A phenylalanine sat midway along a helix of the target, a response regulator from Cyanobacteriota, flanked by nonpolar and basic side chains. This helix and the neighbouring loops formed the site for an 82-residue helical minibinder. All structures here were computed, and every statement about binding is a prediction drawn from a modelled interface, not a measurement.

Target sequence: MFSSQVKPQAKRILVIDDTQDNLHLLEAVLVEEGYVVDVASNGKAGLTMIEASPPDLVLLDAMMPGMDGYEVTRRIRQNKKLPFIPIILITAYVEADIPEGLNLGANDFLRKPIDYDELMARIKAFLRLKDTMSHTV

Starting binder: MTLKEMFKKTLREVADDIREKIKSKEKLKEIDKIVEEAEKELDRLYAEYGHDLENDEDYKKLQNLFYRVMNRSLYEMFKLLR

A model of the two together, with the target as the first chain:
């Protein structure tokens, strides 16, 4: 029976970035695109939020003081209690530095300055992949 | 729908979305080549590892192999948007 069934819930994205202006901008853009957005201003806070309520995707600044995005990625992938969560790292680094993040389990990288059309295409693609990974369980 | 068919469907859907953002015929041909090579690799992995999917560990192993093909292919396609 489907007569009053609620539409599928919006996907939840967690943005982890130590710069408040970046968090506010990304939150506004992603909400406008129809996502439910949570923000964390550091890696440790982000991990706590992920463990409490896993998002559908993590958008993660690579360079943060203390726990950087590579360490956050490593901890997410080492936590066997978490479901599969796509991770997109945001980086200023040239392509030669990208293999390290892929080896640690990031799904993709987005180079600064952020092109928001490119960001949305990447988010959509990896959310599709997450749905595919979920169907097989 | 088989595990391979689900991943091919996702690959094609993502490729179609990316093609909508590309105007260059040369880049569109590169997308076609990336998709073709990815589908060949999915077929190869299925042929090699798809025979004994009766338990969850073997199923998850193949799923992870497919995931790695997808991740690499998506990465290569997104480089064309730069």
């Amino acid at each position: 029976m489907f007569s009053s069934q609620v539409k599928p819930q919006a996907k939840r994205i967690l943005v982890i970035d130590d710069t408040q202006d970046n968090l506010h901008l990304l939150e506004a853009v992603l909400v406008e695109e129809g996502y439910v957005v949570d923000v964390a201003s550091n890696g440790k806070a982000g991990l706590t939020m992920i463990e409490a309520s896993p998002p559908d995707l993590v958008l993660l600044d690579a360079m943060m003081p203390g726990m950087d995005g590579y360490e956050v990625t490593r901890r997410i992938r080492q936590n066997k209690k978490l479901p599969f969560i796509p991770i997109i790292l945001i980086t200023a680094y040239v392509e030669a530095d990208i293999p390290e993040g892929l080896n640690l389990g990031a799904n993709d990288f987005l180079r600064k300055p952020i092109d928001y059309d490119e960001l949305m295409a990447r988010i959509k693609a990896f959310l599709r992949l997450k749905d595919t990974m979920s169907h097989t369980v | 729908m088989t595990l391979k068919e689900m991943f091919k469907k996702t690959l094609r859907e993502v490729a179609d979305d990316i093609r909508e953002k590309i105007k260059s015929k040369e880049k569109l041909k590169e997308i076609d080549k990336i998709v073709e090579e990815a589908e060949k690799e999915l077929d190869r992995l299925y042929a090699e590892y798809g025979h004994d999917l009766e338990n969850d560990e073997d199923y998850k192993k193949l799923q992870n192999l497919f995931y790695r093909v997808m991740n690499r292919s998506l990465y290569e396609m997104f480089k064309l948007l730069r």

The binder faced the site with helices 1 and 3. Below, residues numbered up to 82 are the binder's, and all higher numbers are the target's.

The first mutant was D56E/L74F/Y75R, all on helix 3. L74 had rested on target F126, Y75 had grazed I98 and D108, and D56 had no lasting contact. Modelled against the target, the mutant showed a gain in affinity and became the current lead. F74 spanned A125, F126 and L129, while R75 lay against D108 and hydrogen-bonded to the N107 backbone. E56 stayed free, and binder F78 added contacts with D108 and F126. Broader nonpolar coverage and a cation beside an aspartate were both plausible contributors, though neither was isolated.

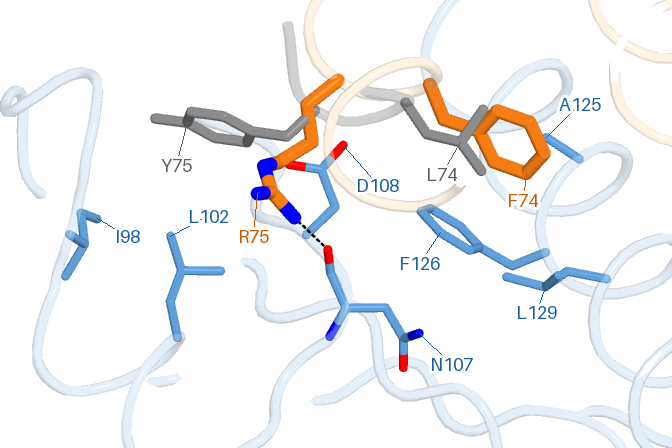
L74F and Y75R near target N107, D108, A125, F126 and L129, with old side chains gray, new ones orange and target residues blue. In every panel, a dashed line is a polar contact in that particular model; a bond that most other predictions lack is treated as absent in the text.

E13L/Y67N/R75E changed the salt-bridge partner of target R128, a tyrosine touching F84, N107, L129 and M133, and the arginine beside D108. Its predicted affinity sank far below the current lead's. L13 touched R128 without a charge pair, and N67 kept only M133. E75 paired with R122 but sat close to the like-charged D108. That repulsion and the lost R128 bridge may have shared the blame.

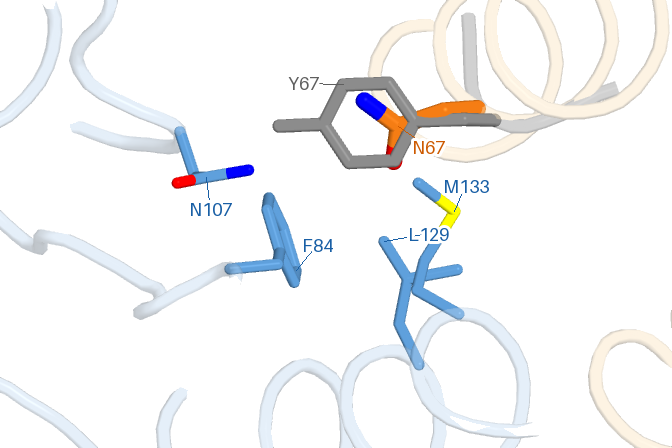
Y67N with target F84, N107, L129 and M133.

F74W enlarged the ring that lay across target A125, F126 and L129. This mutant was predicted to engage the target far less strongly than the current lead did. No reliable pose emerged, so crowding by the larger indole was only an inference.

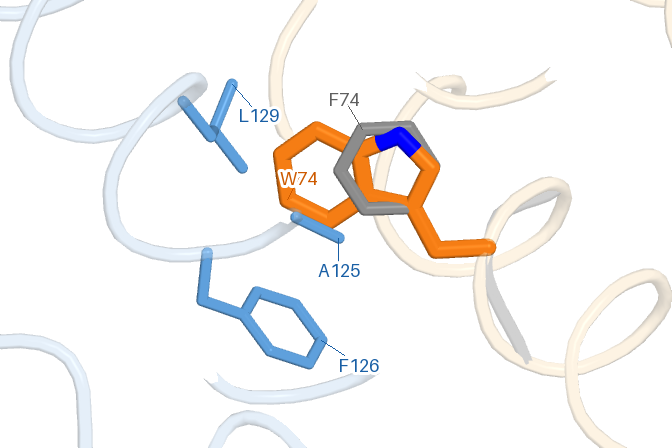
F74W laid onto the earlier pose, with target A125, F126 and L129.

Next came D17E/K21R/R82H. D17 had bridged target K124 and R128, while K21 and R82 had only brushed D117 and E118, respectively. The replacements lowered computed affinity sharply. E17 kept both salt bridges but no longer packed against K124, and neither R21 nor H82 found a steady partner. The binder shifted, and E13 lost its packing on R128, suggesting that helix 1 was less well seated.

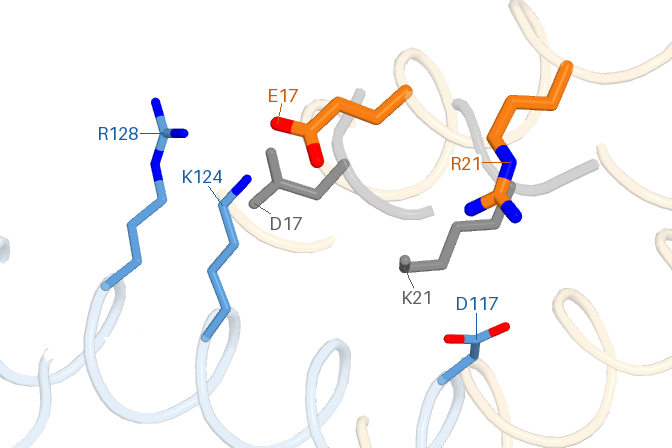
D17E and K21R with target D117, K124 and R128.

K25E/Q63E altered a helix 2 lysine with no steady contact and a glutamine that touched target M133 and hydrogen-bonded to its backbone. The calculation returned essentially no change in affinity, and the current lead stayed. E25 remained free. E63 kept the packing but, lacking an amide donor, lost the hydrogen bond. Either that bond mattered little or a new salt bridge from binder R82 to E118 offset it.

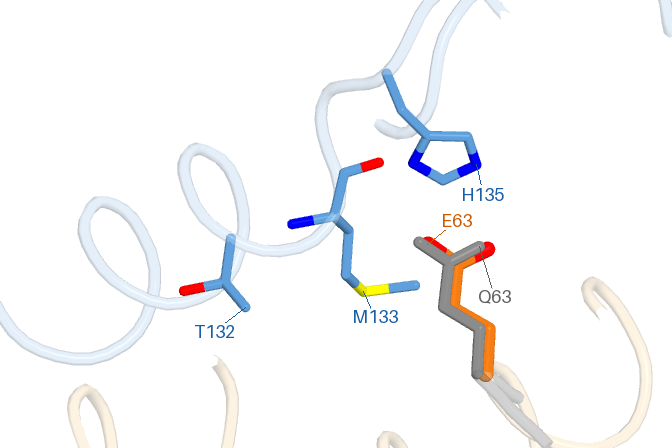
Q63E with target T132, M133 and H135.

K21L replaced the helix 1 lysine that skimmed target D117. Predicted affinity rose above the current lead's, and the replacement was carried forward. L21 only grazed D117 and A121; elsewhere, binder Y59 reached T136 and F78 left D108. Leucine may have suited the helix at this edge of the interface, but its contacts did not explain the gain.

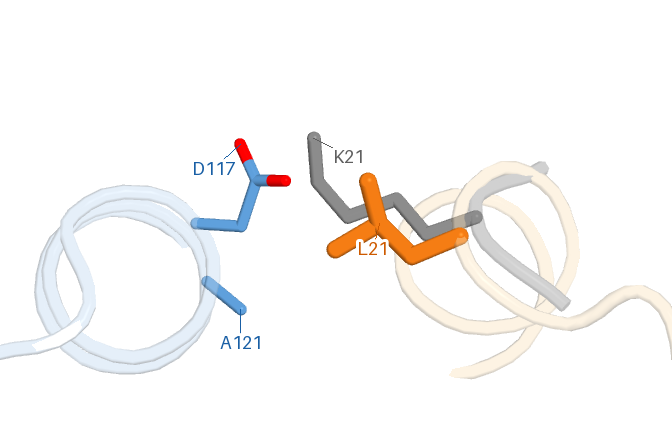
K21L with target D117 and A121.

Y67A removed the ring that touched target F84, L129 and M133 and the hydroxyl bonded to N107. In the model, the mutant bound about as strongly as the current lead, and it was not kept. A67 touched only M133, and binder F78 regained D108. Despite its reach, the tyrosine apparently gave little net benefit.

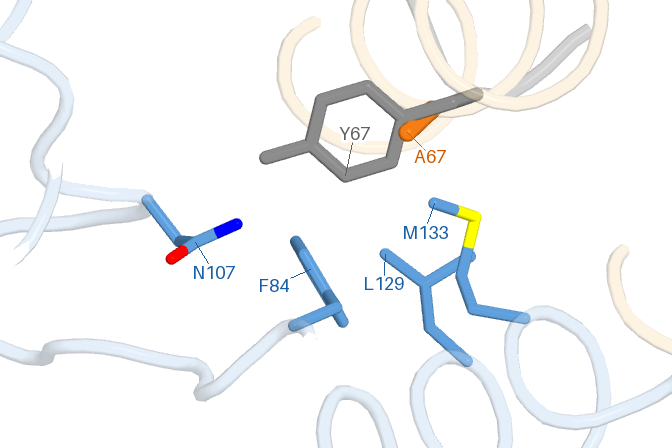
Y67A with target F84, N107, L129 and M133.

L21F put an aromatic ring where leucine had lightly met target D117 and A121. The effect was to lower predicted affinity. F21 pressed against D117, and a bulky nonpolar group was probably a poor neighbour for a carboxylate that favors water.

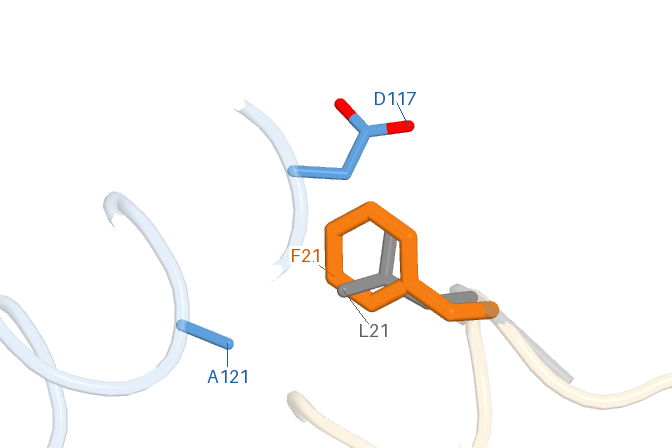
L21F with target D117 and A121.

Y59R/F78E changed two distant points on helix 3. Y59 had touched target T136 and bonded to the H135 backbone, while F78 had covered A121, R122, A125 and F126. The modelled result was a large loss in affinity, with no dependable pose. A carboxylate on that largely nonpolar patch was a likely cost, although the share due to R59 was unknown.

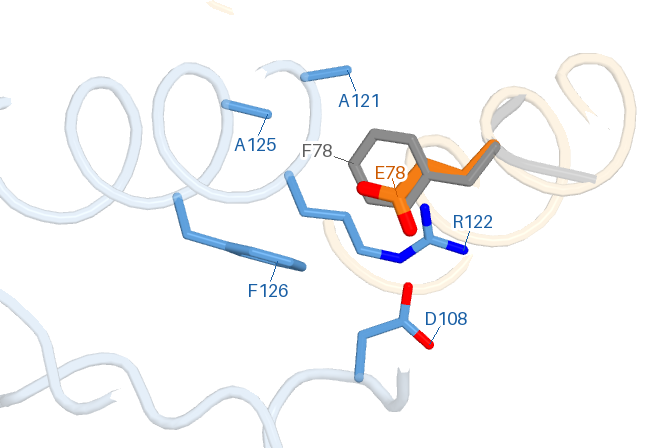
F78E laid onto the earlier pose, with target A121, R122, A125 and F126.

E13I/V14F/F78E combined that replacement of F78 with two on helix 1, where E13 had paired with target R128 and V14 had nestled against A125 and R128. Expected affinity fell far below the current lead's. The binder could not be placed with confidence. Glutamate at 78 was again suspect, but so were the missing salt bridge and the added bulk at 14.

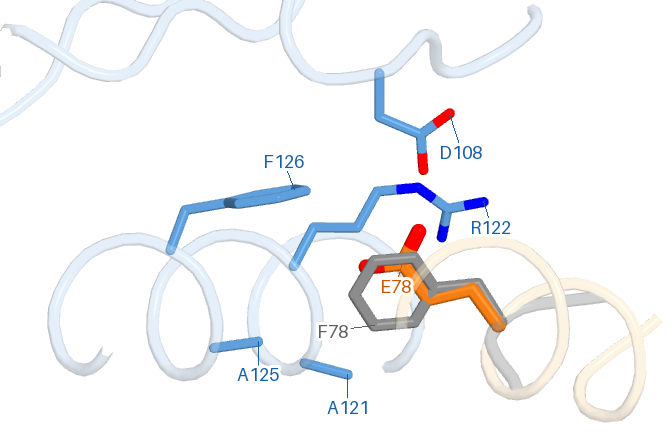
F78E superimposed on the earlier pose, near target D108, A121, R122, A125 and F126.

T10I replaced a threonine that leaned on target R128 and hydrogen-bonded to T132. The mutant was predicted to hold the target less strongly than the current lead did. I10 still touched R128 but had no hydroxyl for T132, and the hydrogen bond from binder N71 to N107 also went. The position seemed to need a polar group as well as a branched shape.

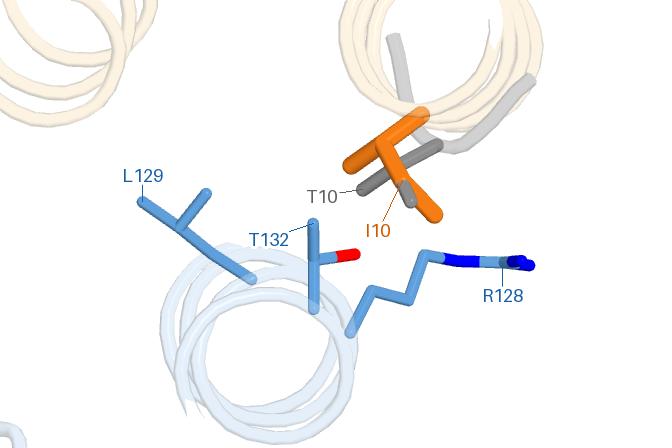
T10I with target R128, L129 and T132.

D17Y exchanged the aspartate that paired with target K124 and R128 for a neutral ring. This reduced computed affinity. Y17 lay against K124 with neither salt bridge, and binder V14 lost R128. Packing apparently could not substitute for charge pairing at this basic patch.

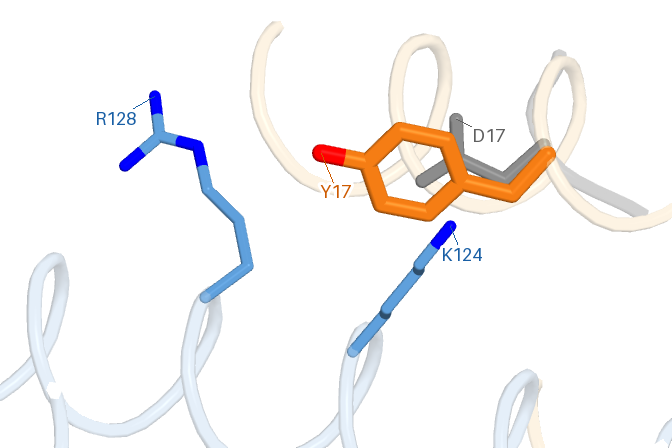
D17Y with target K124 and R128.

F7W enlarged the helix 1 ring that rested on target L129, T132 and M133. The prediction showed no real change in affinity, so F7 stayed. W7 met the same residues, while binder Q63 stopped packing on M133. There seemed to be room for an indole here, unlike at position 74, but no reward for it.

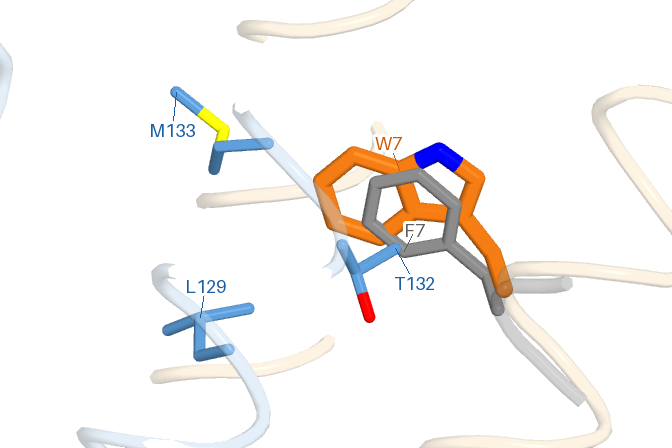
F7W with target L129, T132 and M133.

F7K/Y67F altered two rings that shared target L129 and M133; F7 had also touched T132, and Y67 had reached F84 and N107. Modelled affinity dropped far below the current lead's. F67 kept its packing without the N107 hydrogen bond. K7 left L129 and M133 and bonded to T132, which lost its bond to binder T10. Uncovering nonpolar surface at position 7 probably hurt, though the replacements were not separated.

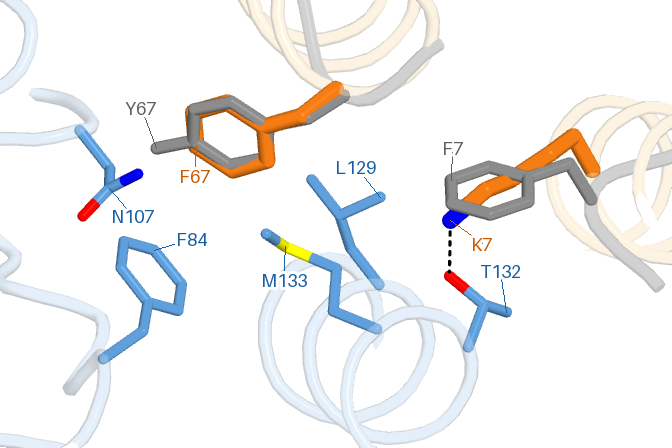
Y67F and F7K with target F84, N107, L129, T132 and M133.

D17E, now alone, lengthened the acid between target K124 and R128 by one methylene. The mutant was computed to engage the target more weakly than the current lead. E17 bridged only R128, and binder V14 lost its contact there. Both mutants containing E17 had given up packing on K124, suggesting that length mattered along with charge.

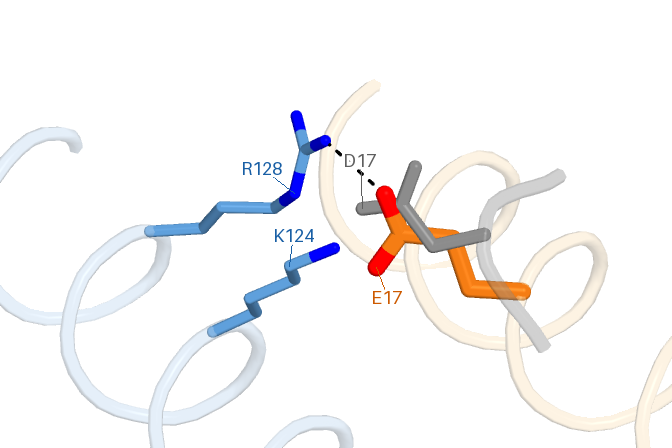
D17E with target K124 and R128.

F7D put a short acid in place of the ring on target L129, T132 and M133. It lowered predicted affinity. D7 reached only T132, and the hydrogen bond from binder T10 disappeared. As with lysine, a charged side chain seemed unable to cover the leucine and methionine.

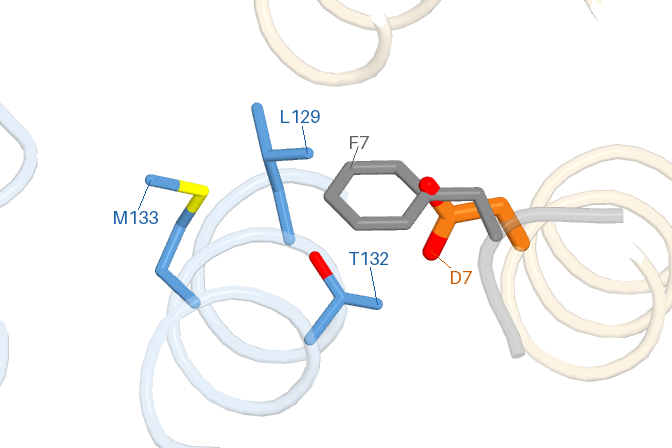
F7D with target L129, T132 and M133.

M6L replaced the methionine lying against target H135. The computed outcome was about the same affinity, and the current lead was retained. L6 touched both T132 and H135, while binder F7 lost L129, perhaps an even trade.

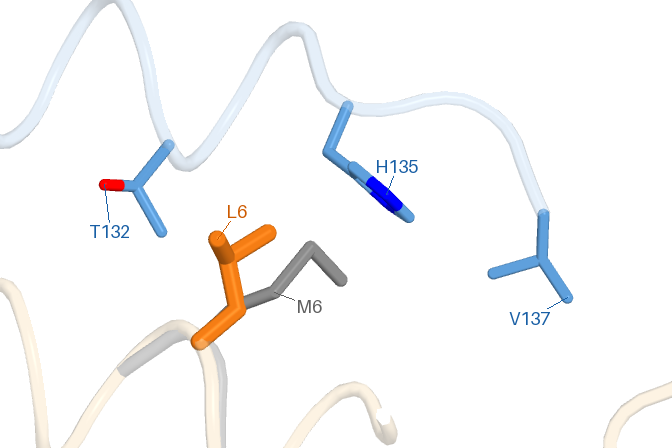
M6L with target T132, H135 and V137.

F78R changed only the ring covering target A121, R122, A125 and F126. Predicted affinity sank far below the current lead's, and no trustworthy pose was found. Arginine might have been repelled by R122, but the mutants carrying glutamate here had fared as badly. Loss of the nonpolar ring was the simplest reading that fitted both charges.

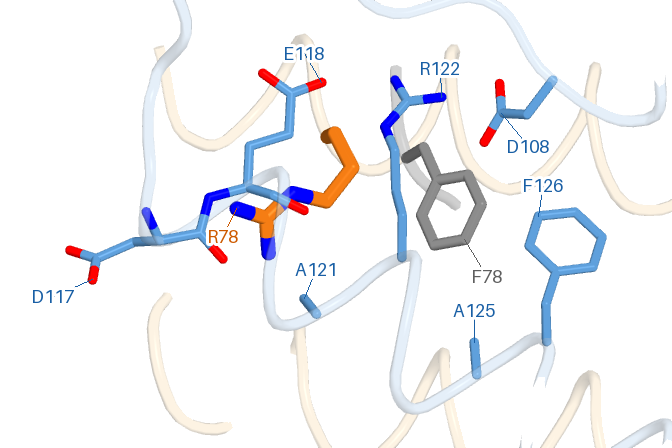
F78R laid onto the earlier pose, with target E118, A121, R122, A125 and F126.

Y67A/M70L changed neighbouring turns of helix 3. Y67 had contacted target F84, N107, L129 and M133, and M70 had rested on L129. The mutant was predicted to engage the target more strongly than the current lead did, and both replacements were kept. A67 touched L129 and M133, L70 stayed on L129, and binder N71 gained F126. Since Y67A alone had been neutral in the same background, the gain pointed to M70L, at least alongside alanine. The branched leucine may have let the helix settle more snugly.

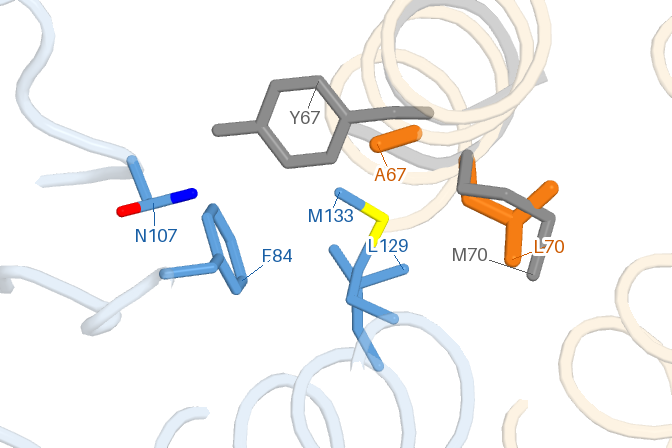
Y67A and M70L with target F84, N107, L129 and M133.

The best design overall carried K21L/D56E/Y67A/M70L/L74F/Y75R. Its interface was modelled with confidence, and its predicted binding ranked far above that of the start.

Final binder: MTLKEMFKKTLREVADDIRELIKSKEKLKEIDKIVEEAEKELDRLYAEYGHDLENEEDYKKLQNLFARVLNRSFREMFKLLR

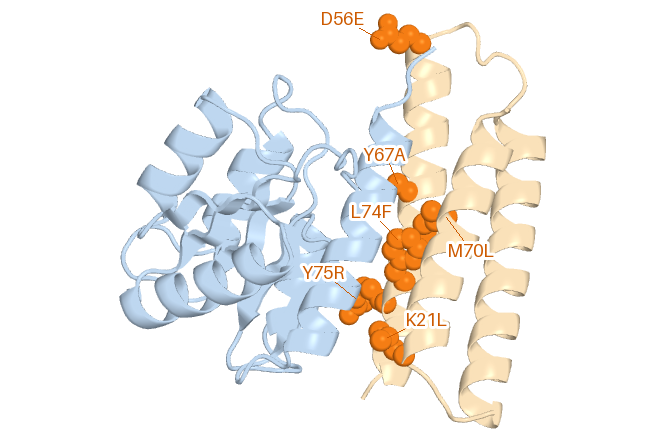
The final complex, with the target pale blue, the binder pale orange and side chains that differ from the start as orange spheres.

Taken together, the predictions favored a nonpolar strip along the target helix from A121 to M133. Binder positions 74 and 78 did best with phenylalanine around target F126, position 7 accepted phenylalanine or tryptophan over L129 and M133, and leucine at 70 worked alongside alanine at 67. At the margins, they favored threonine at 10 for target T132, aspartate at 17 for K124 and R128, and leucine at 21. Binder E13 and R75 paired with R128 and D108 in the final model, though neither was varied alone. The replacements to avoid, by these predictions, were charges at 7 or 78, larger rings at 21 or 74, loss of the hydroxyl at 10, and a longer or uncharged side chain at 17.